# A minibinder against a NIPSNAP family protein

The target was a NIPSNAP family containing protein from a Chloroflexota bacterium, possibly a single domain of it. The starting design was a 90-residue minibinder.

Target sequence: MTATELRDYLIAEGALEQFVEEWRRGVVPLRRAHGYRIDAAWTIPEERRFVWLLSLDVEPAAWEARNDAYYADPVRESLDPDPARLIESQRRALVRPVDF

Starting design: MSELEELYYRYARVYFQIKRHGPGAPRFSPEDRARMRRLLRLFRRFRRIVERYRAAGEDDRIFEDPEFRRVNAELERVEPEVRPPLPPEA

A model of the two together, with the target as the first chain:
């Protein structure tokens, strides 16, 4: 079984490209080291949004505990620069697949 | 993942987030700052107890420790109160 989370970030004015570079450099490898797959990532430049999907092969009930482990990793706390500083607001939701 | 590991990571992530952003930042209310400082104190004690039990190889008995139970109960109460004022994460 697989749990997938959608994340939708509003990024500070003028910082979208900077966010993407810092995210690619620091967040992507660390998420992967924690067992996540990054299924997709997009920008909506006109709205200053970054949208991405990440997954783990776990039950949805285990999602938050695994996310806690990621954020408790000293490597995550040592990211410099930390792209999270560029996020003005965020939405996140566990999503379910739809057949088509 | 064990119950102790889940609790440790749950509290540790909030501890690190408070340390990074600081309880003294102007946007936090005095009540939020007090809760953040309390969580910092509680987690340092929680971690010290966990480290003691791990060093002794007695992790499976930690939930029997009255001090651990008291500290964990306080963390369970305080941690949800602190999360809403903290900034977004990636």
């Amino acid at each position: 079984m697989t749990a997938t989370e959608l994340r939708d970030y509003l990024i500070a004015e003028g910082a979208l490209e900077q966010f993407v570079e810092e995210w690619r450099r620091g967040v992507v490898p660390l998420r992967r080291a924690h067992g996540y797959r990054i299924d997709a990532a997009w920008t909506i430049p006109e709205e200053r949004r970054f949208v991405w999907l990440l997954s783990l092969d776990v039950e949805p009930a285990a999602w938050e505990a695994r996310n806690d482990a990621y954020y408790a990793d000293p490597v995550r706390e040592s990211l410099d620069p930390d792209p999270a500083r560029l996020i003005e607001s965020q939405r996140r939701a566990l999503v379910r697949p739809v057949d088509f | 993942m064990s119950e102790l590991e889940e609790l440790y990571y749950r509290y540790a992530r909030v501890y690190f987030q408070i340390k990074r952003h600081g309880p003294g930042a102007p946007r936090f209310s005095p009540e939020d700052r007090a809760r953040m400082r309390r969580l910092l104190r509680l987690f340092r004690r929680f971690r010290r107890i966990v480290e003691r039990y791990r060093a002794a190889g007695e992790d499976d008995r930690i939930f029997e420790d009255p001090e651990f139970r008291r500290v964990n109960a306080e963390l369970e109460r305080v941690e949800p109160e602190v999360r809403p004022p903290l900034p977004p994460e990636a």

All structures and mutation effects here were computed, not measured.

The binder's first helix lay along the target's helical surface, with Glu6, Tyr9, Arg13, Phe16 and Arg20 facing a stretch from target Glu64 to Asp82. Binder Arg83, on the fourth helix, formed a salt bridge with target Asp68. The binder's tail, Pro88 to Ala90, reached the target's Tyr9, Tyr71, Ala84 and Gln90, among other residues. Each step mutated the baseline, meaning the best design so far.

## The far end of the first helix and the C-terminus

Step 1 changed binder lysine 19 to arginine, which was predicted neither to help nor to hurt binding. Neither side chain made lasting contact with the target, and both carry a positive charge. The baseline stood.

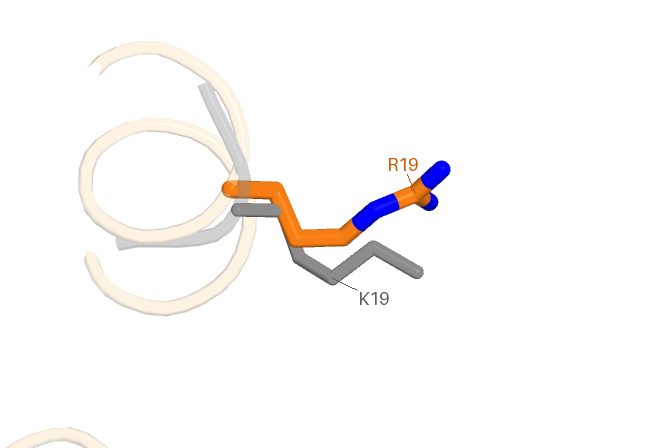
Lysine 19 to arginine, with the old side chain gray and the new one orange; target residues, blue in the close-ups, are too distant to appear here. Here and below, any dashes link polar atoms that lie close in one sampled model; the text follows the consensus of the predictions, so the two can differ.

In step 2, binder arginine 20 to lysine gave a firmer modelled hold and became the baseline. Arginine had hydrogen-bonded to the backbone of target Glu77 and Leu79 and formed a salt bridge with Asp82. Lysine kept the bridge and rested against Glu77, while binder Pro88 gained contact with target Ser89. Lysine also gave up the backbone bonds and sat near the target's like-charged Arg76, so the contacts did not fully explain the gain.

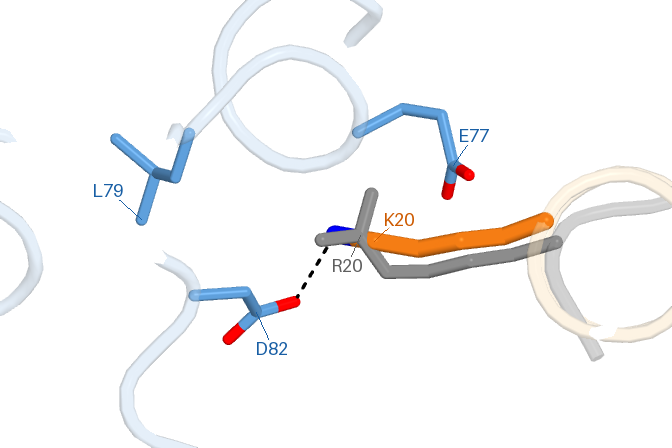
Arginine 20 to lysine, with target Glu77, Leu79 and Asp82.

Step 3, binder alanine 90 to tryptophan, appeared in the model to leave the design far worse at binding, and was dropped. Alanine had nestled against target Tyr9 and Ala84, with backbone hydrogen bonds to Arg31 and Tyr70. The variant could not be placed reliably, perhaps because the bulky indole ring did not fit there.

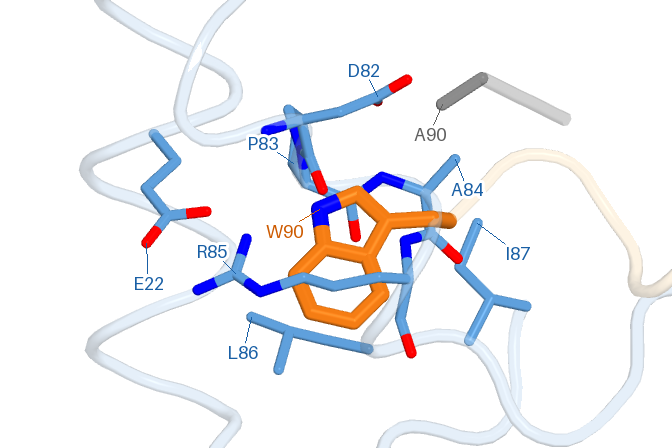
Alanine 90 to tryptophan, laid onto the earlier pose, with target residues including Asp82, Ala84 and Ile87.

## The first helix along target Ala65 and Asp68

Step 4 tested binder arginine 13 to tyrosine, which greatly hurt predicted binding. Arginine had lain against target Asp68 and Tyr71 and formed a salt bridge with the aspartate. Tyrosine yielded no dependable pose, possibly because its long, rigid side chain could not present a hydrogen-bond donor to Asp68.

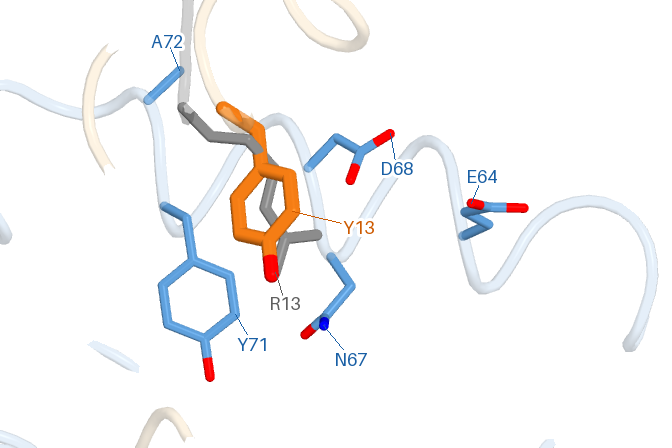
Arginine 13 to tyrosine, with target residues including Glu64, Asp68 and Tyr71.

With binder glutamate 6 to tyrosine in step 5, the computed hold was much looser than the baseline's. Both side chains touched target Ala65, and binder Arg13 now sat near the target's positively charged Arg92. That repulsion may have contributed, but the local contacts did not account for so large a loss.

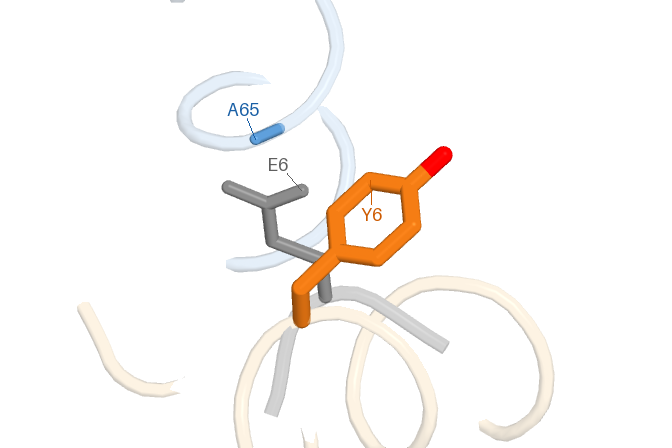
Glutamate 6 to tyrosine, with target Ala65.

Step 6, binder arginine 10 to valine, left the design far worse at binding in the model. Arginine had only grazed target Asp68, yet without it the binder's placement became uncertain. A positive charge near that aspartate may have mattered more than the light contact suggested.

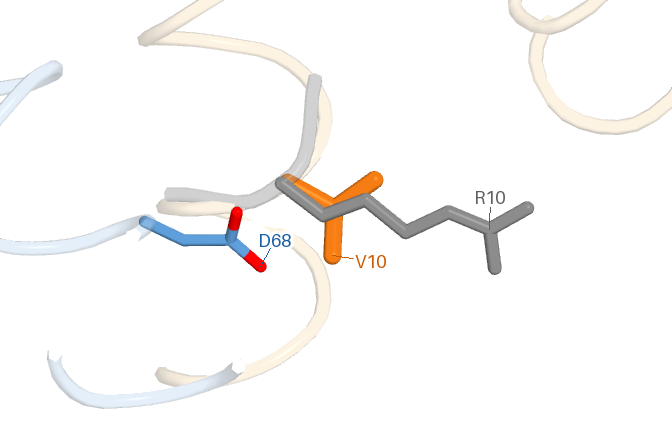
Arginine 10 to valine, with target Asp68.

Step 7 tried binder arginine 10 to histidine, which sharply reduced predicted binding. Again no trustworthy pose emerged. Histidine is shorter and mostly neutral, so it probably could not replace arginine's reach and charge near target Asp68.

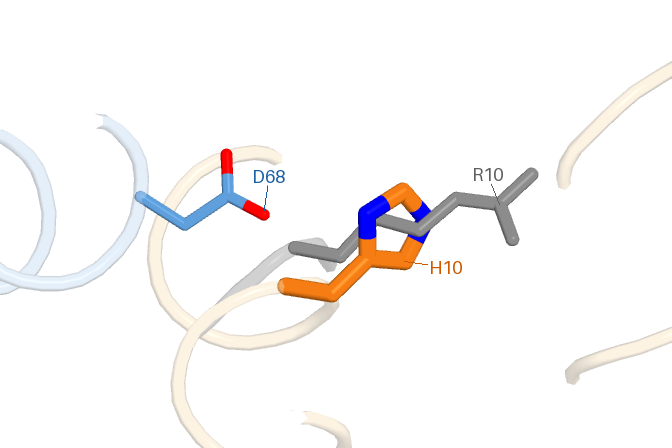
Arginine 10 to histidine, with target Asp68.

Step 8 combined binder arginine 13 to histidine with phenylalanine 16 to asparagine. The modelled hold was firmer, and both mutations entered the baseline. His13 replaced the salt bridge to target Asp68 with a hydrogen bond and still lay against Asp68 and Tyr71. Phe16 had rested on target Ala72 and Glu77; Asn16 kept the Glu77 contact and hydrogen-bonded to the backbone of Tyr71.

The binder's tail also gained backbone hydrogen bonds, from Glu89 to target Tyr9 and from Ala90 to target Tyr71. Compact polar side chains may have seated the helix better, but neither mutation was tested alone, so the credit belonged to the pair.

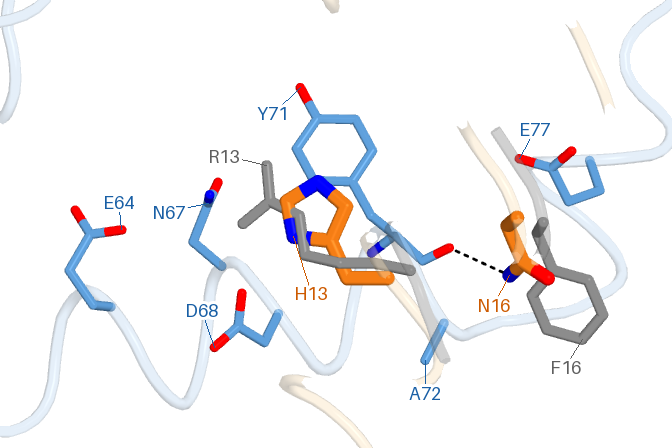
Arginine 13 to histidine and phenylalanine 16 to asparagine, with target residues including Asp68, Tyr71, Ala72 and Glu77.

In step 9, binder arginine 10 to proline appeared to weaken binding in the model and was not kept. Proline sat against target Asp68, which arginine had only brushed, but binder Glu6 lost contact with target Ala65. Proline can distort a helix, though loss of the positive charge was the simpler inference covering all the replacements here.

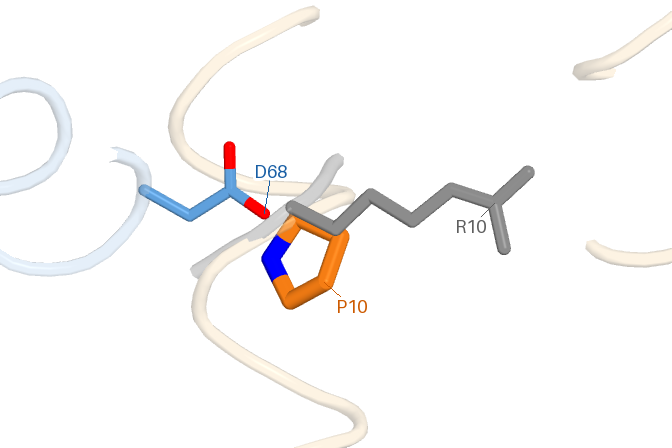
Arginine 10 to proline, with target Asp68.

## The first helix and the tail

Step 10 paired binder tyrosine 9 to aspartate with proline 88 to valine, and predicted binding fell steeply. The tyrosine had covered target Asp68, Ala69 and Ala72, while the proline had lain along Ile87, Ser89 and Gln90. The variant had no credible pose. An acid beside target Asp68 could be repelled, and valine could loosen the tail, but these effects could not be separated.

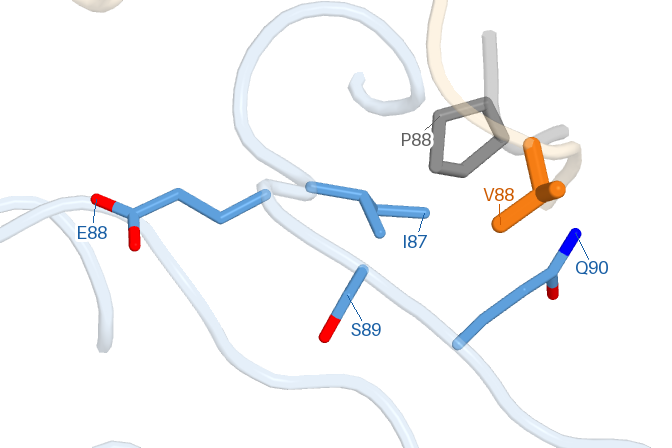
Proline 88 to valine, with target Ile87, Glu88, Ser89 and Gln90.

Step 11 combined binder glutamate 6 to glycine with histidine 13 to phenylalanine, giving a far looser computed hold. Glu6 had touched target Ala65 and His13 had hydrogen-bonded to Asp68; the variant could not be positioned with confidence. Glycine tends to destabilize helices and phenylalanine's ring cannot form that bond, so either could have been responsible.

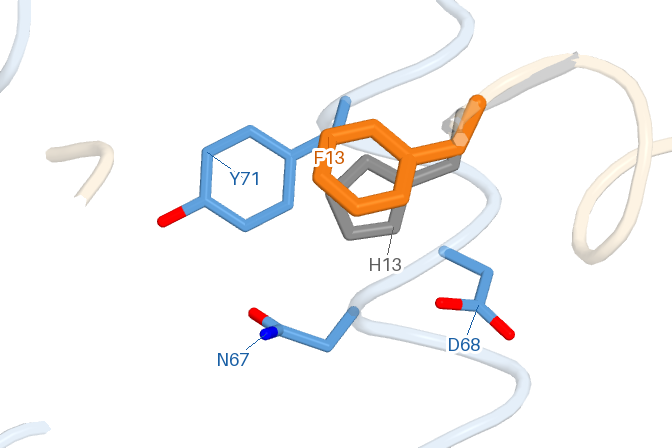
Histidine 13 to phenylalanine, with target Asn67, Asp68 and Tyr71.

In step 12, binder glutamate 89 to glutamine left modelled binding no better or worse, and the baseline was retained. Glutamine preserved the backbone hydrogen bonds to target Tyr9 and Gln90 and the contact with Tyr71. The negative charge therefore seemed dispensable.

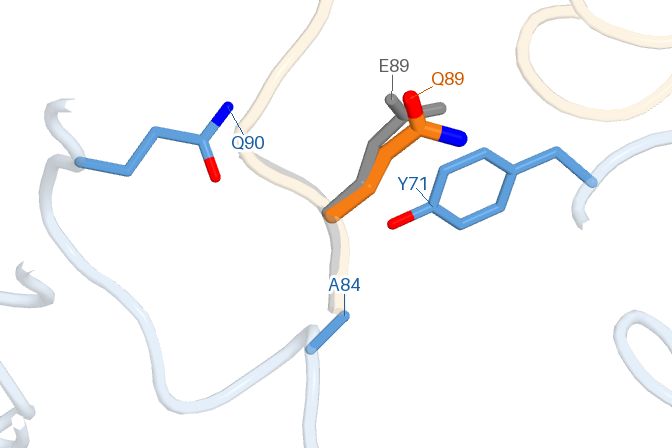
Glutamate 89 to glutamine, with target Tyr71, Ala84 and Gln90.

Step 13 evaluated binder glutamate 89 to valine, which hurt predicted binding. Valine still touched target Tyr71, but the backbone bonds to target Tyr9 and Gln90 disappeared, as did binder Ala90's contact with that Tyr9. Branching close to the backbone may have shifted the tail in a way that glutamate and glutamine did not.

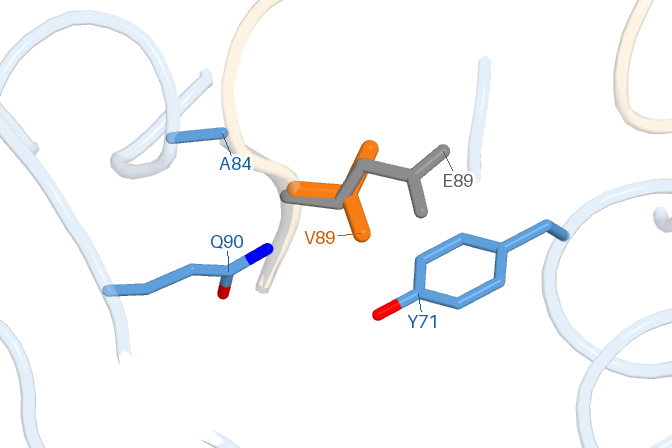
Glutamate 89 to valine, with target Tyr71, Ala84 and Gln90.

## The tail and the edges of the binding face

Step 14 joined binder valine 14 to threonine with glutamate 89 to glutamine. The modelled hold was neither firmer nor looser, so neither was adopted. Position 14 stayed clear of the target. Gln89 kept its contact with target Tyr71 and its backbone bond to Tyr9, losing the one to Gln90 at no evident cost.

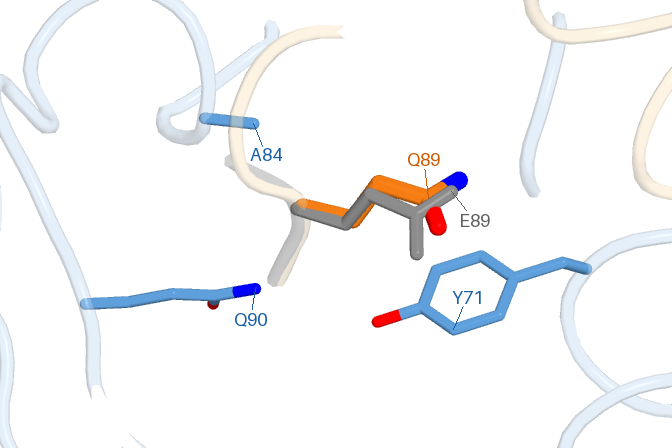
Glutamate 89 to glutamine in step 14, with target Tyr71, Ala84 and Gln90.

In step 15, binder lysine 19 to arginine with glutamate 89 to glutamine left computed binding about level with the baseline. Position 19 still had no stable target partner, and Gln89 reproduced glutamate's contacts. The pair behaved as each mutation had alone.

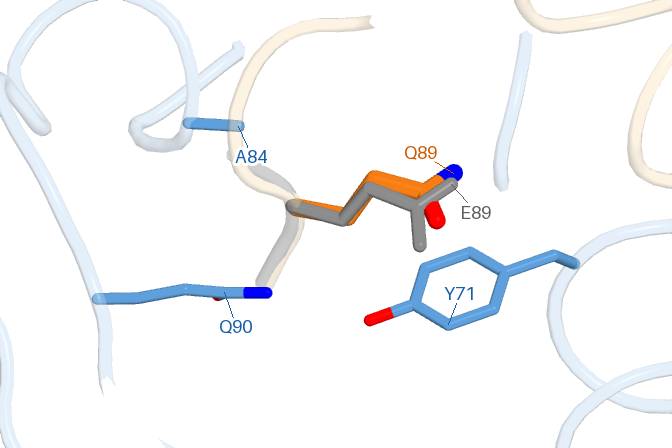
Glutamate 89 to glutamine in step 15, with target Tyr71, Ala84 and Gln90.

Step 16 repeated binder alanine 90 to tryptophan on the newer baseline, and it severely hurt predicted binding. Alanine had sat against target Tyr9 and Ala84, its backbone now bonded to Tyr70 and Tyr71. Tryptophan again left the pose unresolved, supporting the inference of a cramped site.

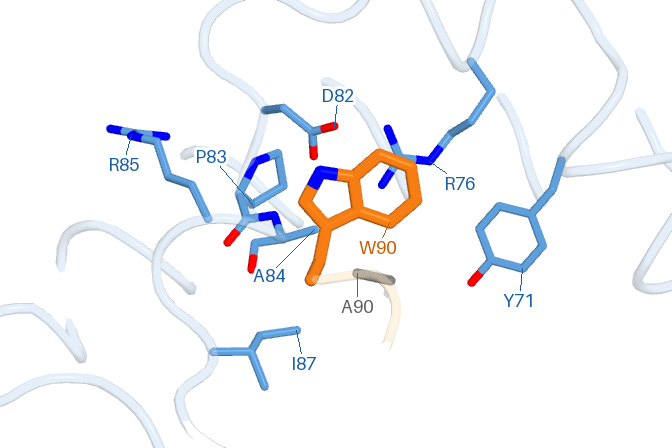
Alanine 90 to tryptophan, laid onto the earlier pose, with target residues including Tyr71, Arg76 and Ala84.

With binder valine 14 to threonine alone in step 17, the predicted hold was much the same, and the baseline stood. Neither residue engaged the target. Binder Arg10 settled against target Asp68 while binder Arg83 lost its salt bridge there, shifts that may have offset each other.

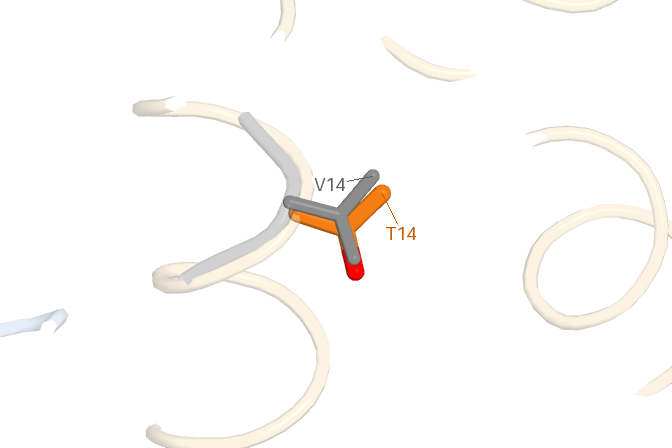
Valine 14 to threonine, with no target residue near enough to draw.

Step 18, binder alanine 25 to serine with glutamate 89 to glutamine, seemed to make no difference to modelled binding and was not kept. Position 25 lay in a loop without persistent target contact, and Gln89 held on to target Tyr9, Tyr71 and Gln90 as glutamate had.

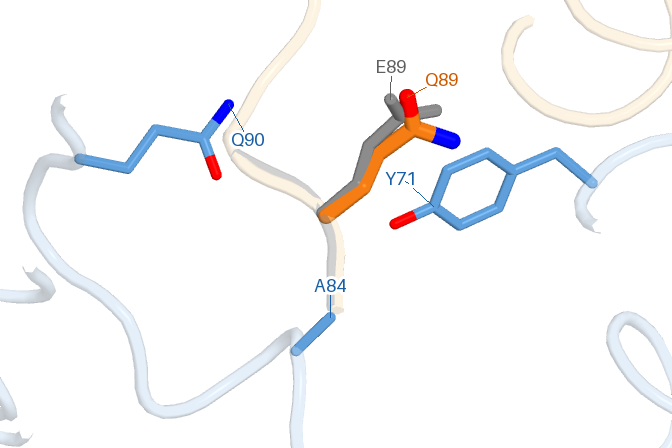
Glutamate 89 to glutamine in step 18, with target Tyr71, Ala84 and Gln90.

Step 19 changed binder lysine 20 to tyrosine, which greatly weakened predicted binding. Lysine had formed a salt bridge with target Asp82 despite the nearby Arg76, whereas tyrosine gave no reliable pose. Both arginine and lysine had made that bridge, suggesting that the position needed a positive charge.

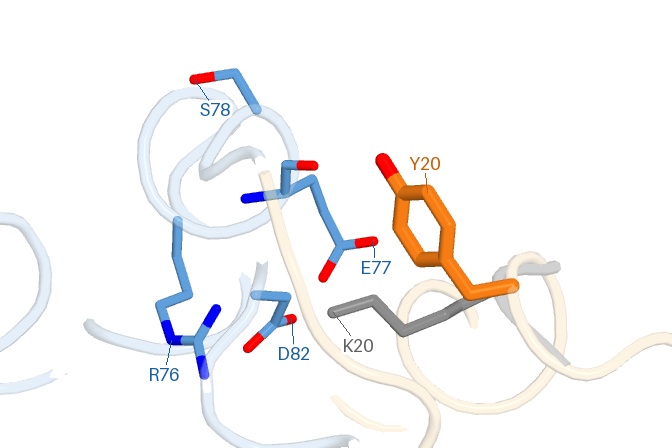
Lysine 20 to tyrosine, laid onto the earlier pose, with target Arg76, Glu77, Ser78 and Asp82.

## The whole interface

The best design came from step 8 and carried arginine 13 to histidine, phenylalanine 16 to asparagine and arginine 20 to lysine. It was predicted to bind far better than the start, with a confidently modelled interface.

Final design: MSELEELYYRYAHVYNQIKKHGPGAPRFSPEDRARMRRLLRLFRRFRRIVERYRAAGEDDRIFEDPEFRRVNAELERVEPEVRPPLPPEA

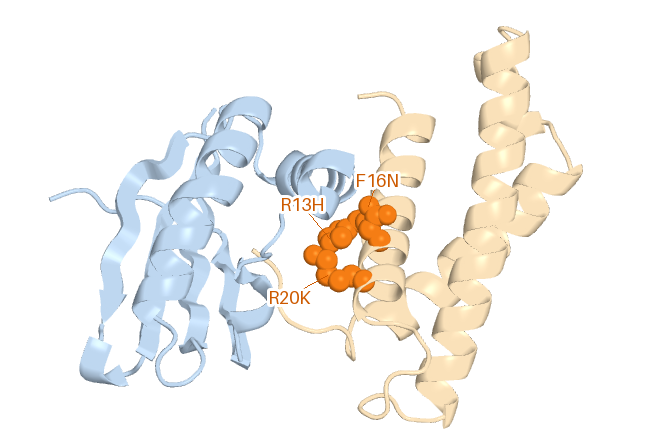
The final complex, with the target pale blue, the binder pale orange and side chains that differ from the start as orange spheres.

The predictions favored polar and basic side chains facing this target's aspartates. Around target Asp68, they preferred binder Arg10 and a well-placed hydrogen-bond donor at 13, best as His13 paired with Asn16, which reached the backbone of target Tyr71. Binder position 20 called for a positive charge toward target Asp82, with lysine ahead of arginine.

In the tail, the predictions favored unbranched glutamate or glutamine at 89 and small alanine at 90, both hydrogen-bonding through the backbone. Binder Glu6 was worth keeping. Binder Tyr9, Arg83 and Pro88 also contributed contacts, although none was mutated alone. Positions 14, 19 and 25 tolerated conservative swaps without gain.

The predictions argued against tyrosine at binder positions 6, 13 or 20, replacing Arg10, valine at 89 and tryptophan at 90. They also disfavored aspartate at 9 combined with valine at 88, and glycine at 6 combined with phenylalanine at 13.